# Fitting a nanobody to the acidic helical face of a DUF6124 protein

The DUF6124 family protein from Pseudomonas presents a helical surface on which glutamates lie among small hydrophobic side chains, a tyrosine and an arginine. A binder has to cover the nonpolar patches while supplying partners for any charges it shields from water.

Target sequence: MYLPRQKNSSVRAGLSTEEALSNACEMLESAAVSAYDCTEYLEGSSRKQVMAVVQLFEMAQLLVEAALHRECPAA

Starting nanobody (VHH): EVQLVESGGGLVQAGESLRLSCAASGSSFRAFYMGWYRQPPGKQREGVAAIQRRGSTQYAESVKGRFAISKANAKNTVYLQMNSLRPEDTAVYYCKVFQNGVEYWGQGTQVTVSS

Folding the sequences together gives this model.
Amino acid sequence: MYLPRQKNSSVRAGLSTEEALSNACEMLESAAVSAYDCTEYLEGSSRKQVMAVVQLFEMAQLLVEAALHRECPAA
Amino acid sequence: EVQLVESGGGLVQAGESLRLSCAASGSSFRAFYMGWYRQPPGKQREGVAAIQRRGSTQYAESVKGRFAISKANAKNTVYLQMNSLRPEDTAVYYCKVFQNGVEYWGQGTQVTVSS
Repeated sequence: MYLPRQKNSSVRAGLSTEEALSNACEMLESAAVSAYDCTEYLEGSSRKQVMAVVQLFEMAQLLVEAALHRECPAA
Repeated sequence: EVQLVESGGGLVQAGESLRLSCAASGSSFRAFYMGWYRQPPGKQREGVAAIQRRGSTQYAESVKGRFAISKANAKNTVYLQMNSLRPEDTAVYYCKVFQNGVEYWGQGTQVTVSS
């Protein structure tokens, strides 16, 4: 008797999925903060371009948070 | 559309404390960045404190250890606890929220610290 997929499933894969999403969320926030801080030194179209990048990071963070919520509703 | 209302300003003596509130109304509050700025009399607006969506905070060096930013997501509110106030903290305090690619500003609340 063996638990082929269960052994690999107990591989902490669920743990790994939650950790990966949480880490991605932190990375996205850090990138967005860095980019947003740069807008303080920008004007005109350059500022608008970087603001659009920050918005993409913001949206990506929200998508990752939604995935995290489905994976771990309590947290 | 997010509308911001600051409150909690006033006149206090040096060494006292104040707590500012910034309540967001309108759409669901999902701010990526929430921060407090201040404009001292006759000077340019400067950043004071910020809190990120996941709770990380940043402070201007001049207020570090005396001011604390926090938020209550369920109440759509960000706070600034200002302790050990000094006359140089006198300014109009504004909150800023960045959400969905848009910067929103409150109208400001006056803080005056007398010696």

Numbering runs sequentially along each chain and follows no antibody scheme. All structures are predictions, and every change in binding is a computational model's judgment of them, with nothing measured. Each candidate is built on, and compared with, the best design so far, called the incumbent. Mutations are always in the nanobody.

## F98→Y + G101→Y

This CDR3 pair leaves computed binding about level. Y98 keeps the phenylalanine's packing on target Y36, M51 and V54 and adds a hydrogen bond to E58, while Y101 lies against target Q55 and E58. However, the backbone hydrogen bonds from binder positions 100 and 101 to E58 disappear, as do those from CDR2 to target E29. Gains and losses may cancel.

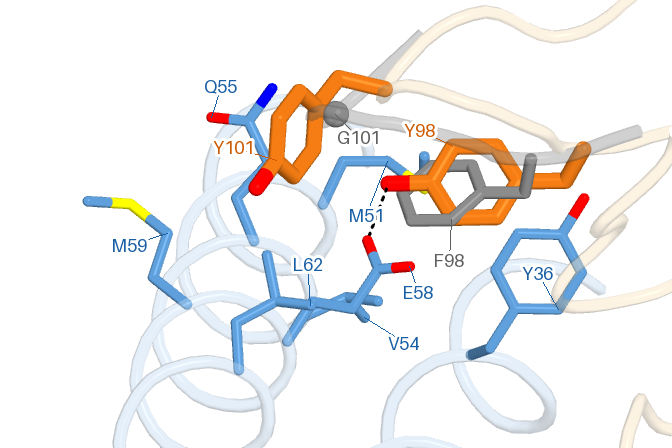
F98→Y + G101→Y near target Y36, M51, V54, Q55 and E58, with old side chains gray, new ones orange and target residues blue. Each close-up shows one of several predicted models, with close polar atoms joined by dashes; the text follows the consensus of the predictions, so the two can differ.

## G101→K

Predicted binding barely moves with G101→K. The lysine rests on target Q55 without forming a salt bridge to nearby E58, and the same backbone bonds are lost.

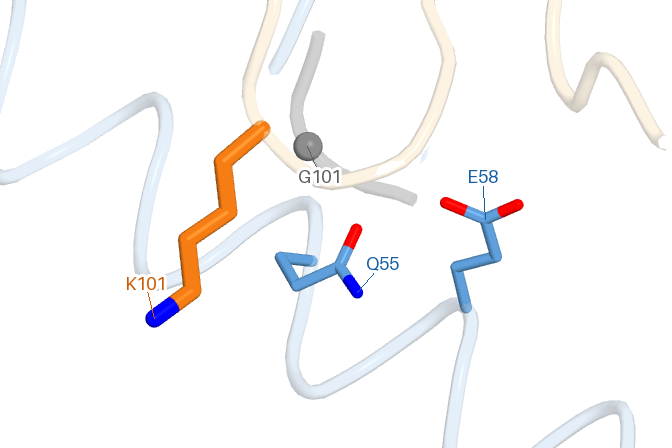
G101→K beside target Q55 and E58.

## F32→W + G101→H

Together, F32→W and G101→H roughly tie the incumbent. In CDR1, tryptophan retains the contacts with target A32, V33, V54 and E58 and also reaches Y36. H101 hydrogen-bonds to target Q55, but the backbone bonds to E58 and E29 again go.

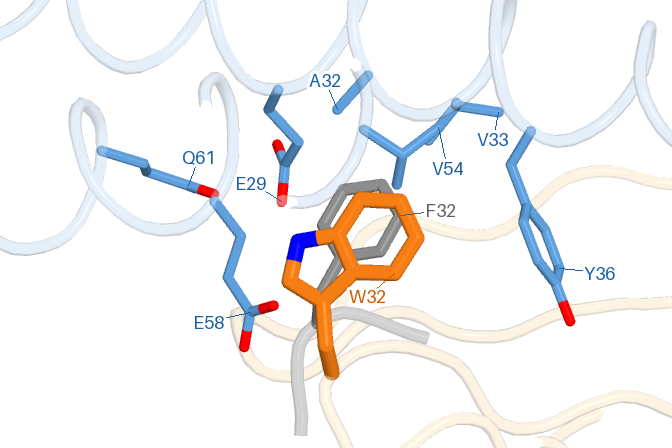
F32→W among target A32, V33, Y36, V54 and E58.

## Q99→N

Shortening this CDR3 amide makes no real difference to the score. Either side chain only grazes target E58, and a new hydrogen bond from binder N100 to target Q55 brings no clear benefit.

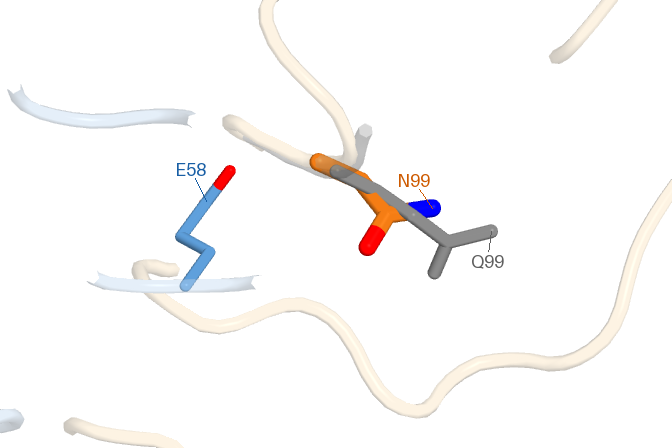
Q99→N near target E58.

## F98→L

With F98→L, computed binding goes up, and the mutation is carried forward. The ring touched target Y36, M51 and V54, whereas leucine packs only on Y36. The contacts do not explain the gain, though a smaller side chain might let CDR3 settle more comfortably.

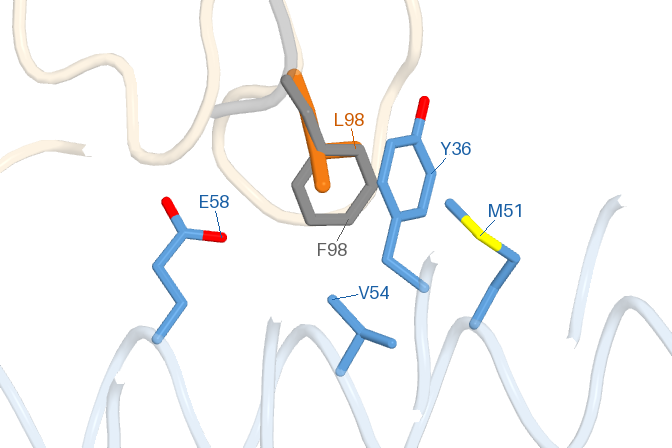
F98→L with target Y36, M51, V54 and E58.

## N100→S + E103→D

Predicted binding is far weaker for this CDR3 pair, which yields no reliable bound structure. In the incumbent, N100's backbone bonds to target Q55 and E58. Binder E103 hydrogen-bonds to target Y36, packs on Y36 and M51, and forms a salt bridge with R47. Aspartate may be too short for that job, but the two mutations cannot be separated here.

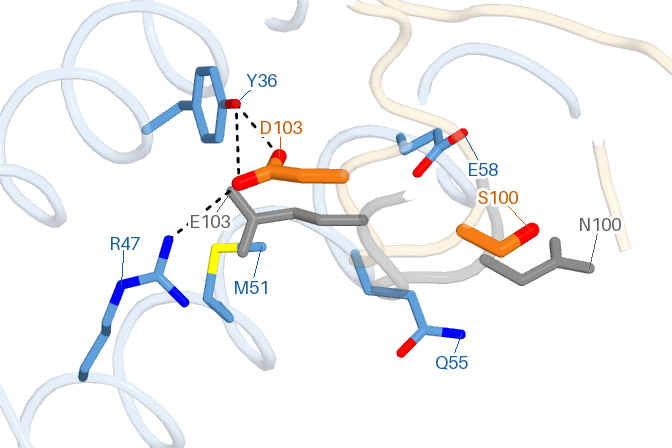
N100→S + E103→D near target Y36, R47, M51, Q55 and E58.

## G101→L

The modelled interface deteriorates sharply with G101→L, and the nanobody cannot be placed with confidence. Glycine's backbone bond to target E58 may depend on a turn that side chains disturb. Earlier substitutions here were tolerated, but with an aromatic residue at binder position 98, so context may matter.

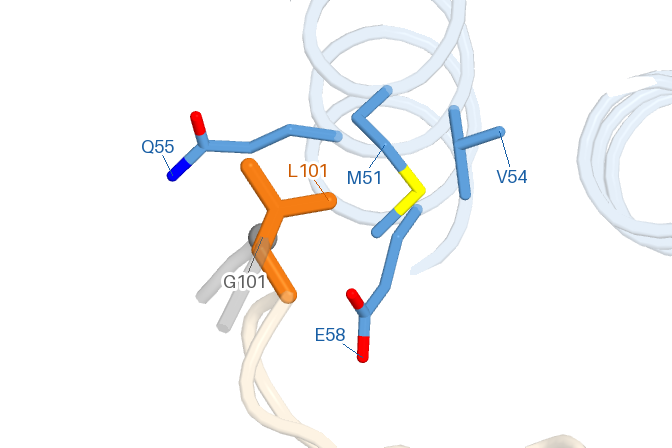
G101→L near target M51, V54, Q55 and E58.

## F32→W

Alone on the L98 incumbent, F32→W is inferior by the score. Phenylalanine packs on target A32 and E58, while tryptophan hydrogen-bonds to E58 and leaves A32. In the earlier, neutral pair it kept A32, which suggests that this nonpolar contact is worth more than the new bond.

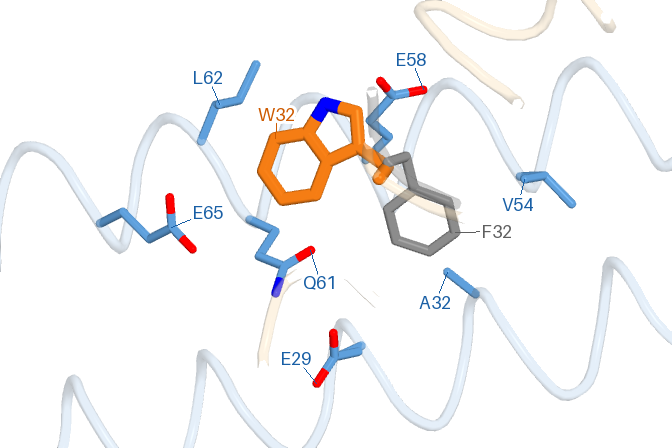
F32→W near target A32, V54 and E58.

## R54→G

Removing this CDR2 side chain leaves predicted binding essentially unchanged. Packing on target C25 and E29 is lost, but the backbone bond to E29 survives. The arginine side chain appears to add little here, despite its acidic surroundings.

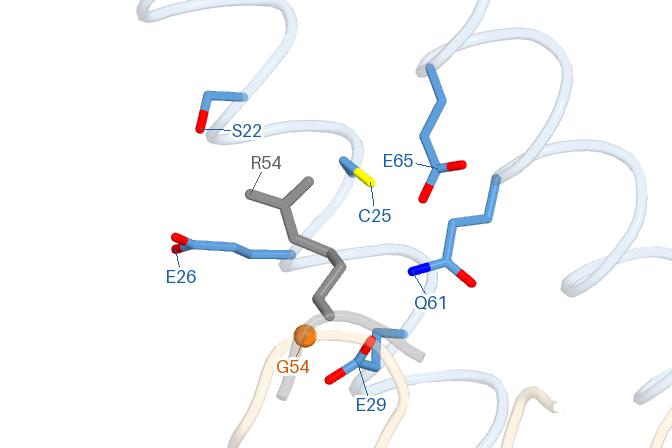
R54→G near target C25, E26 and E29.

## R30→I

The score is indifferent to R30→I in CDR1. Arginine only brushes target L62, and isoleucine finds no consistent partner, so there is little to lose or gain.

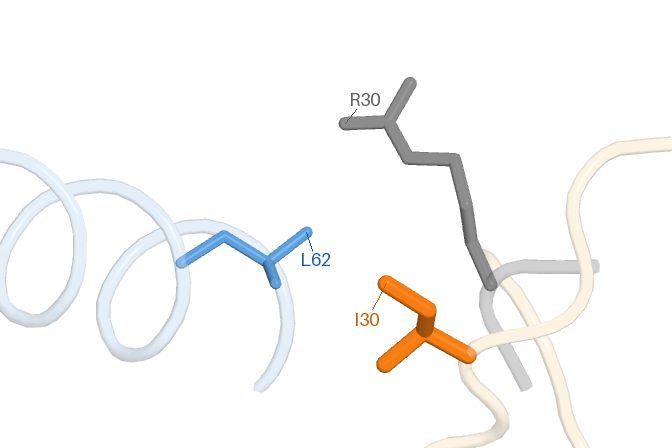
R30→I near target L62.

## F32→L

The modelled interface improves with F32→L, which joins L98 in the incumbent. Leucine keeps target A32 and E58 and picks up V33. A compact, branched side chain probably fits these small residues better than a flat ring does.

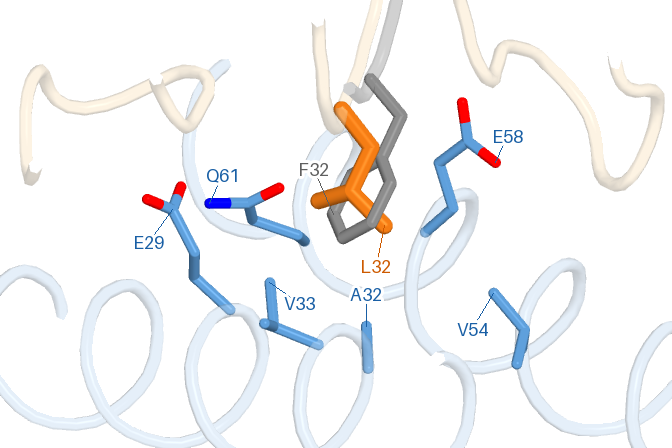
F32→L among target A32, V33, V54 and E58.

## N100→G

Computed binding holds steady under N100→G, so the incumbent stays. Glycine preserves the backbone bonds to target Q55 and E58, suggesting that the asparagine side chain is dispensable.

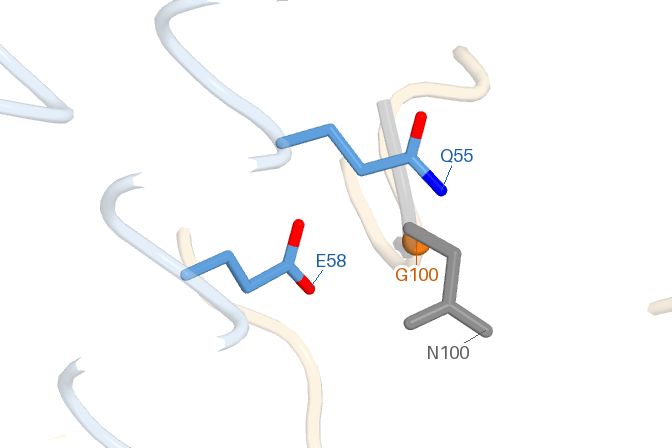
N100→G beside target Q55 and E58.

## R53→M + G101→F

This combination sends computed binding steeply down, leaving no dependable model of the complex. Methionine cannot make the salt bridge from CDR2's R53 to target E65, and phenylalanine replaces the glycine that bonds to target E58. Either mutation could be responsible.

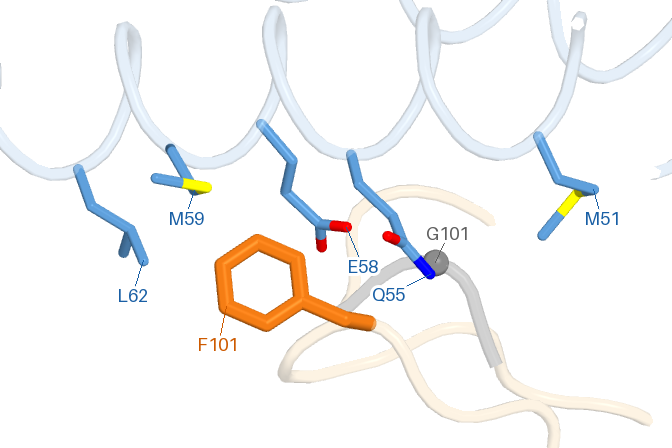
G101→F near target M51, Q55, E58, M59 and L62.

## E103→M

E103→M is much inferior by the score, and its binding position is uncertain. Methionine could in principle pack on target Y36 and M51, but it has no carboxylate for the Y36 hydroxyl or for R47. Those polar interactions are probably what this position needs.

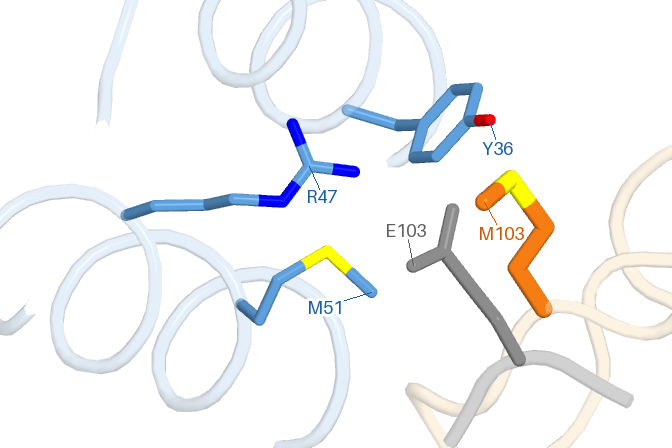
E103→M near target Y36, R47 and M51.

## G101→N

Predicted binding is weaker with G101→N. Asparagine touches target Q55, but binder positions 100 and 101 lose their backbone bonds to the target, and E103 leaves target M51. New salt bridges, from binder R30 to target E65 and from binder R53 to target E58, apparently do not compensate for the disturbed CDR3.

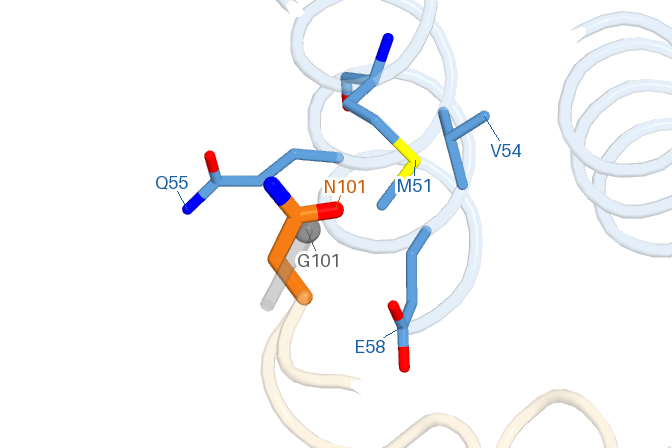
G101→N near target M51, V54, Q55 and E58.

## E103→R

Reversing this charge causes a large drop in computed binding, with no trustworthy placement. Arginine would face target R47, likely turning attraction into repulsion. Together with the methionine result, this points to a need for an acid.

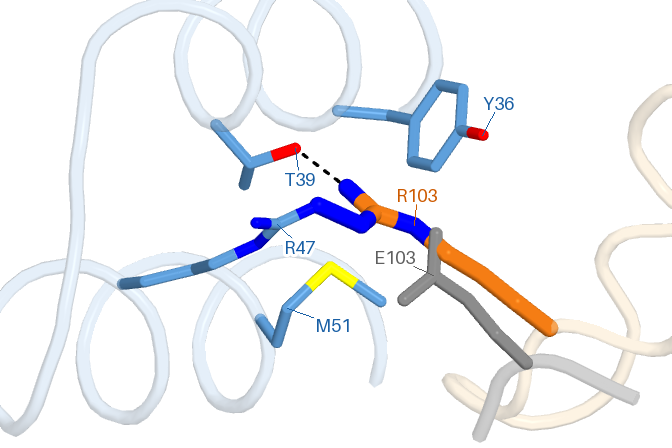
E103→R near target Y36, R47 and M51.

## L32→S + Q52→E

The modelled interface deteriorates greatly with these two mutations. Serine hydrogen-bonds to target E58 but abandons A32 and V33. In CDR2, glutamine touched target E29 and V33, while glutamate keeps only V33, although binder R54 gains a salt bridge to E29. Lost packing and repulsion between acids are both plausible causes.

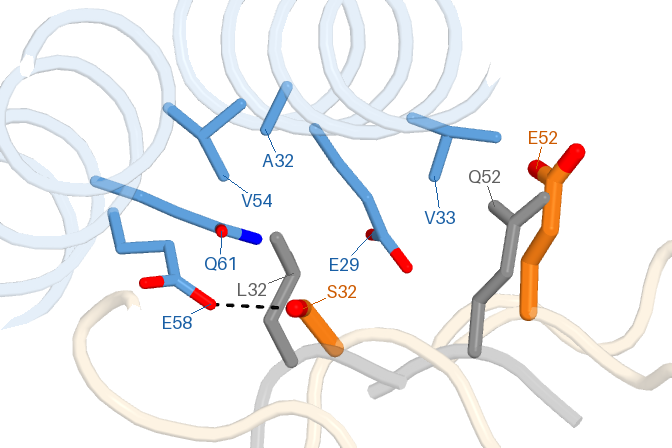
L32→S + Q52→E near target E29, A32, V33 and E58.

## L98→G + G101→D

Predicted binding is much weaker for this candidate, which has no convincing bound arrangement. G98 lacks the side chain that packed on target Y36, and D101 would put a negative charge near target E58, where glycine made a backbone bond. Their shares of the loss are unknown.

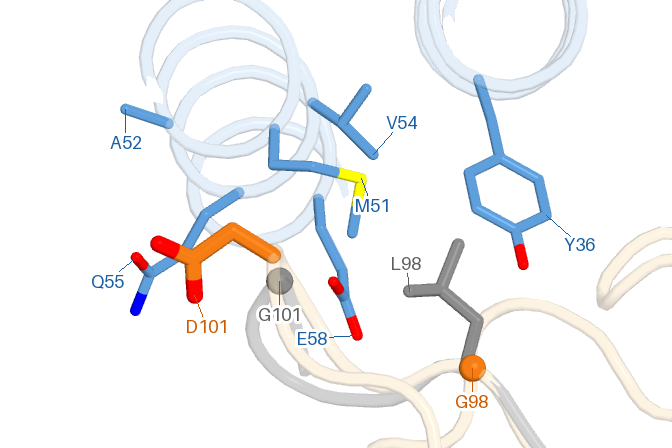
L98→G + G101→D laid onto the earlier design's pose, near target Y36, M51, Q55 and E58.

## Y33→V + N100→L

This pair is superior by the score, and both mutations are kept. In CDR1, valine packs on target Y36 as tyrosine did. L100 retains the backbone bonds to target Q55 and E58 and adds packing on E58 and L62. Binder R30 and R53 gain salt bridges to target E65 and E29 respectively, while binder R54 loses target C25 and its backbone bond to E29. The added packing is an appealing explanation, but neither mutation is tested alone.

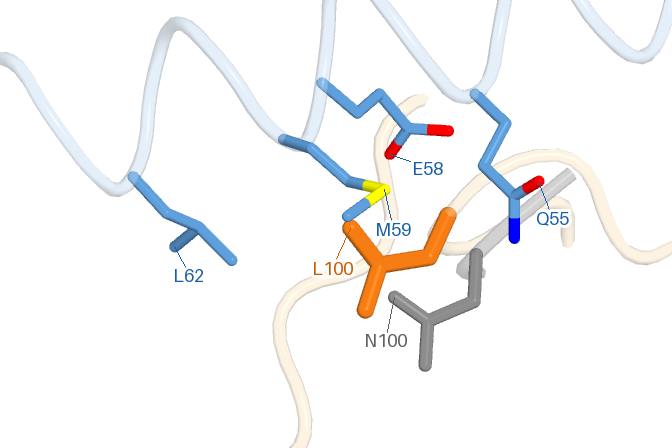
N100→L beside target Q55, E58, M59 and L62.

## What the target wants

The best design carries F32→L + Y33→V + F98→L + N100→L. Its predicted binding is far stronger than the starting nanobody's, and its interface is modelled with confidence.

Final sequence: EVQLVESGGGLVQAGESLRLSCAASGSSFRALVMGWYRQPPGKQREGVAAIQRRGSTQYAESVKGRFAISKANAKNTVYLQMNSLRPEDTAVYYCKVLQLGVEYWGQGTQVTVSS

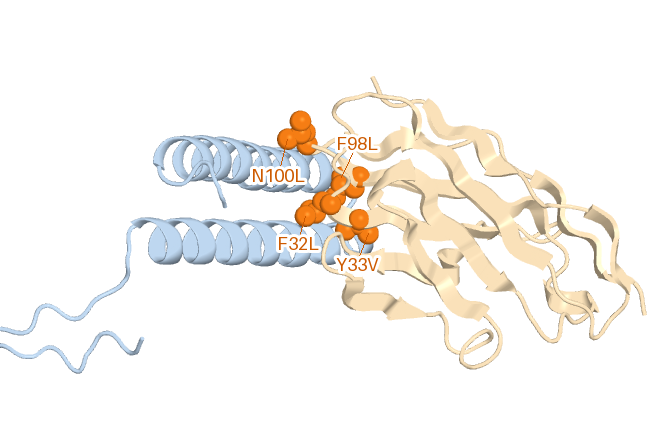
The final complex, with the target pale blue, the binder pale orange and side chains that differ from the start as orange spheres.

The predictions favor moderate-sized aliphatic side chains on the nonpolar patches: binder L32 against target A32 and V33, and binder L98 against target Y36. Valine at binder position 33 and leucine at 100, which reaches target L62, are supported as a pair.

They also favor keeping the polar anchors of CDR3. Binder position 103 wants glutamate, facing target Y36 and R47, and binder K96 supplies another hydrogen bond to Y36 but is untested. Glycine is the safest choice at 101, where it preserves the loop's backbone bonds to target Q55 and E58. Binder R30, R53 and R54 meet target E29, E58 and E65 in the final model, although R30 and R54 were replaceable in earlier incumbents.

The predictions argue against a neutral or positive residue at 103 and, once L98 is present, against tryptophan at 32 or a side chain at 101. New acids near target E29 or E58 are suspect, though they were tried only in pairs. On this surface, a close fit and intact backbone hydrogen bonds appear to matter more than extra contacts.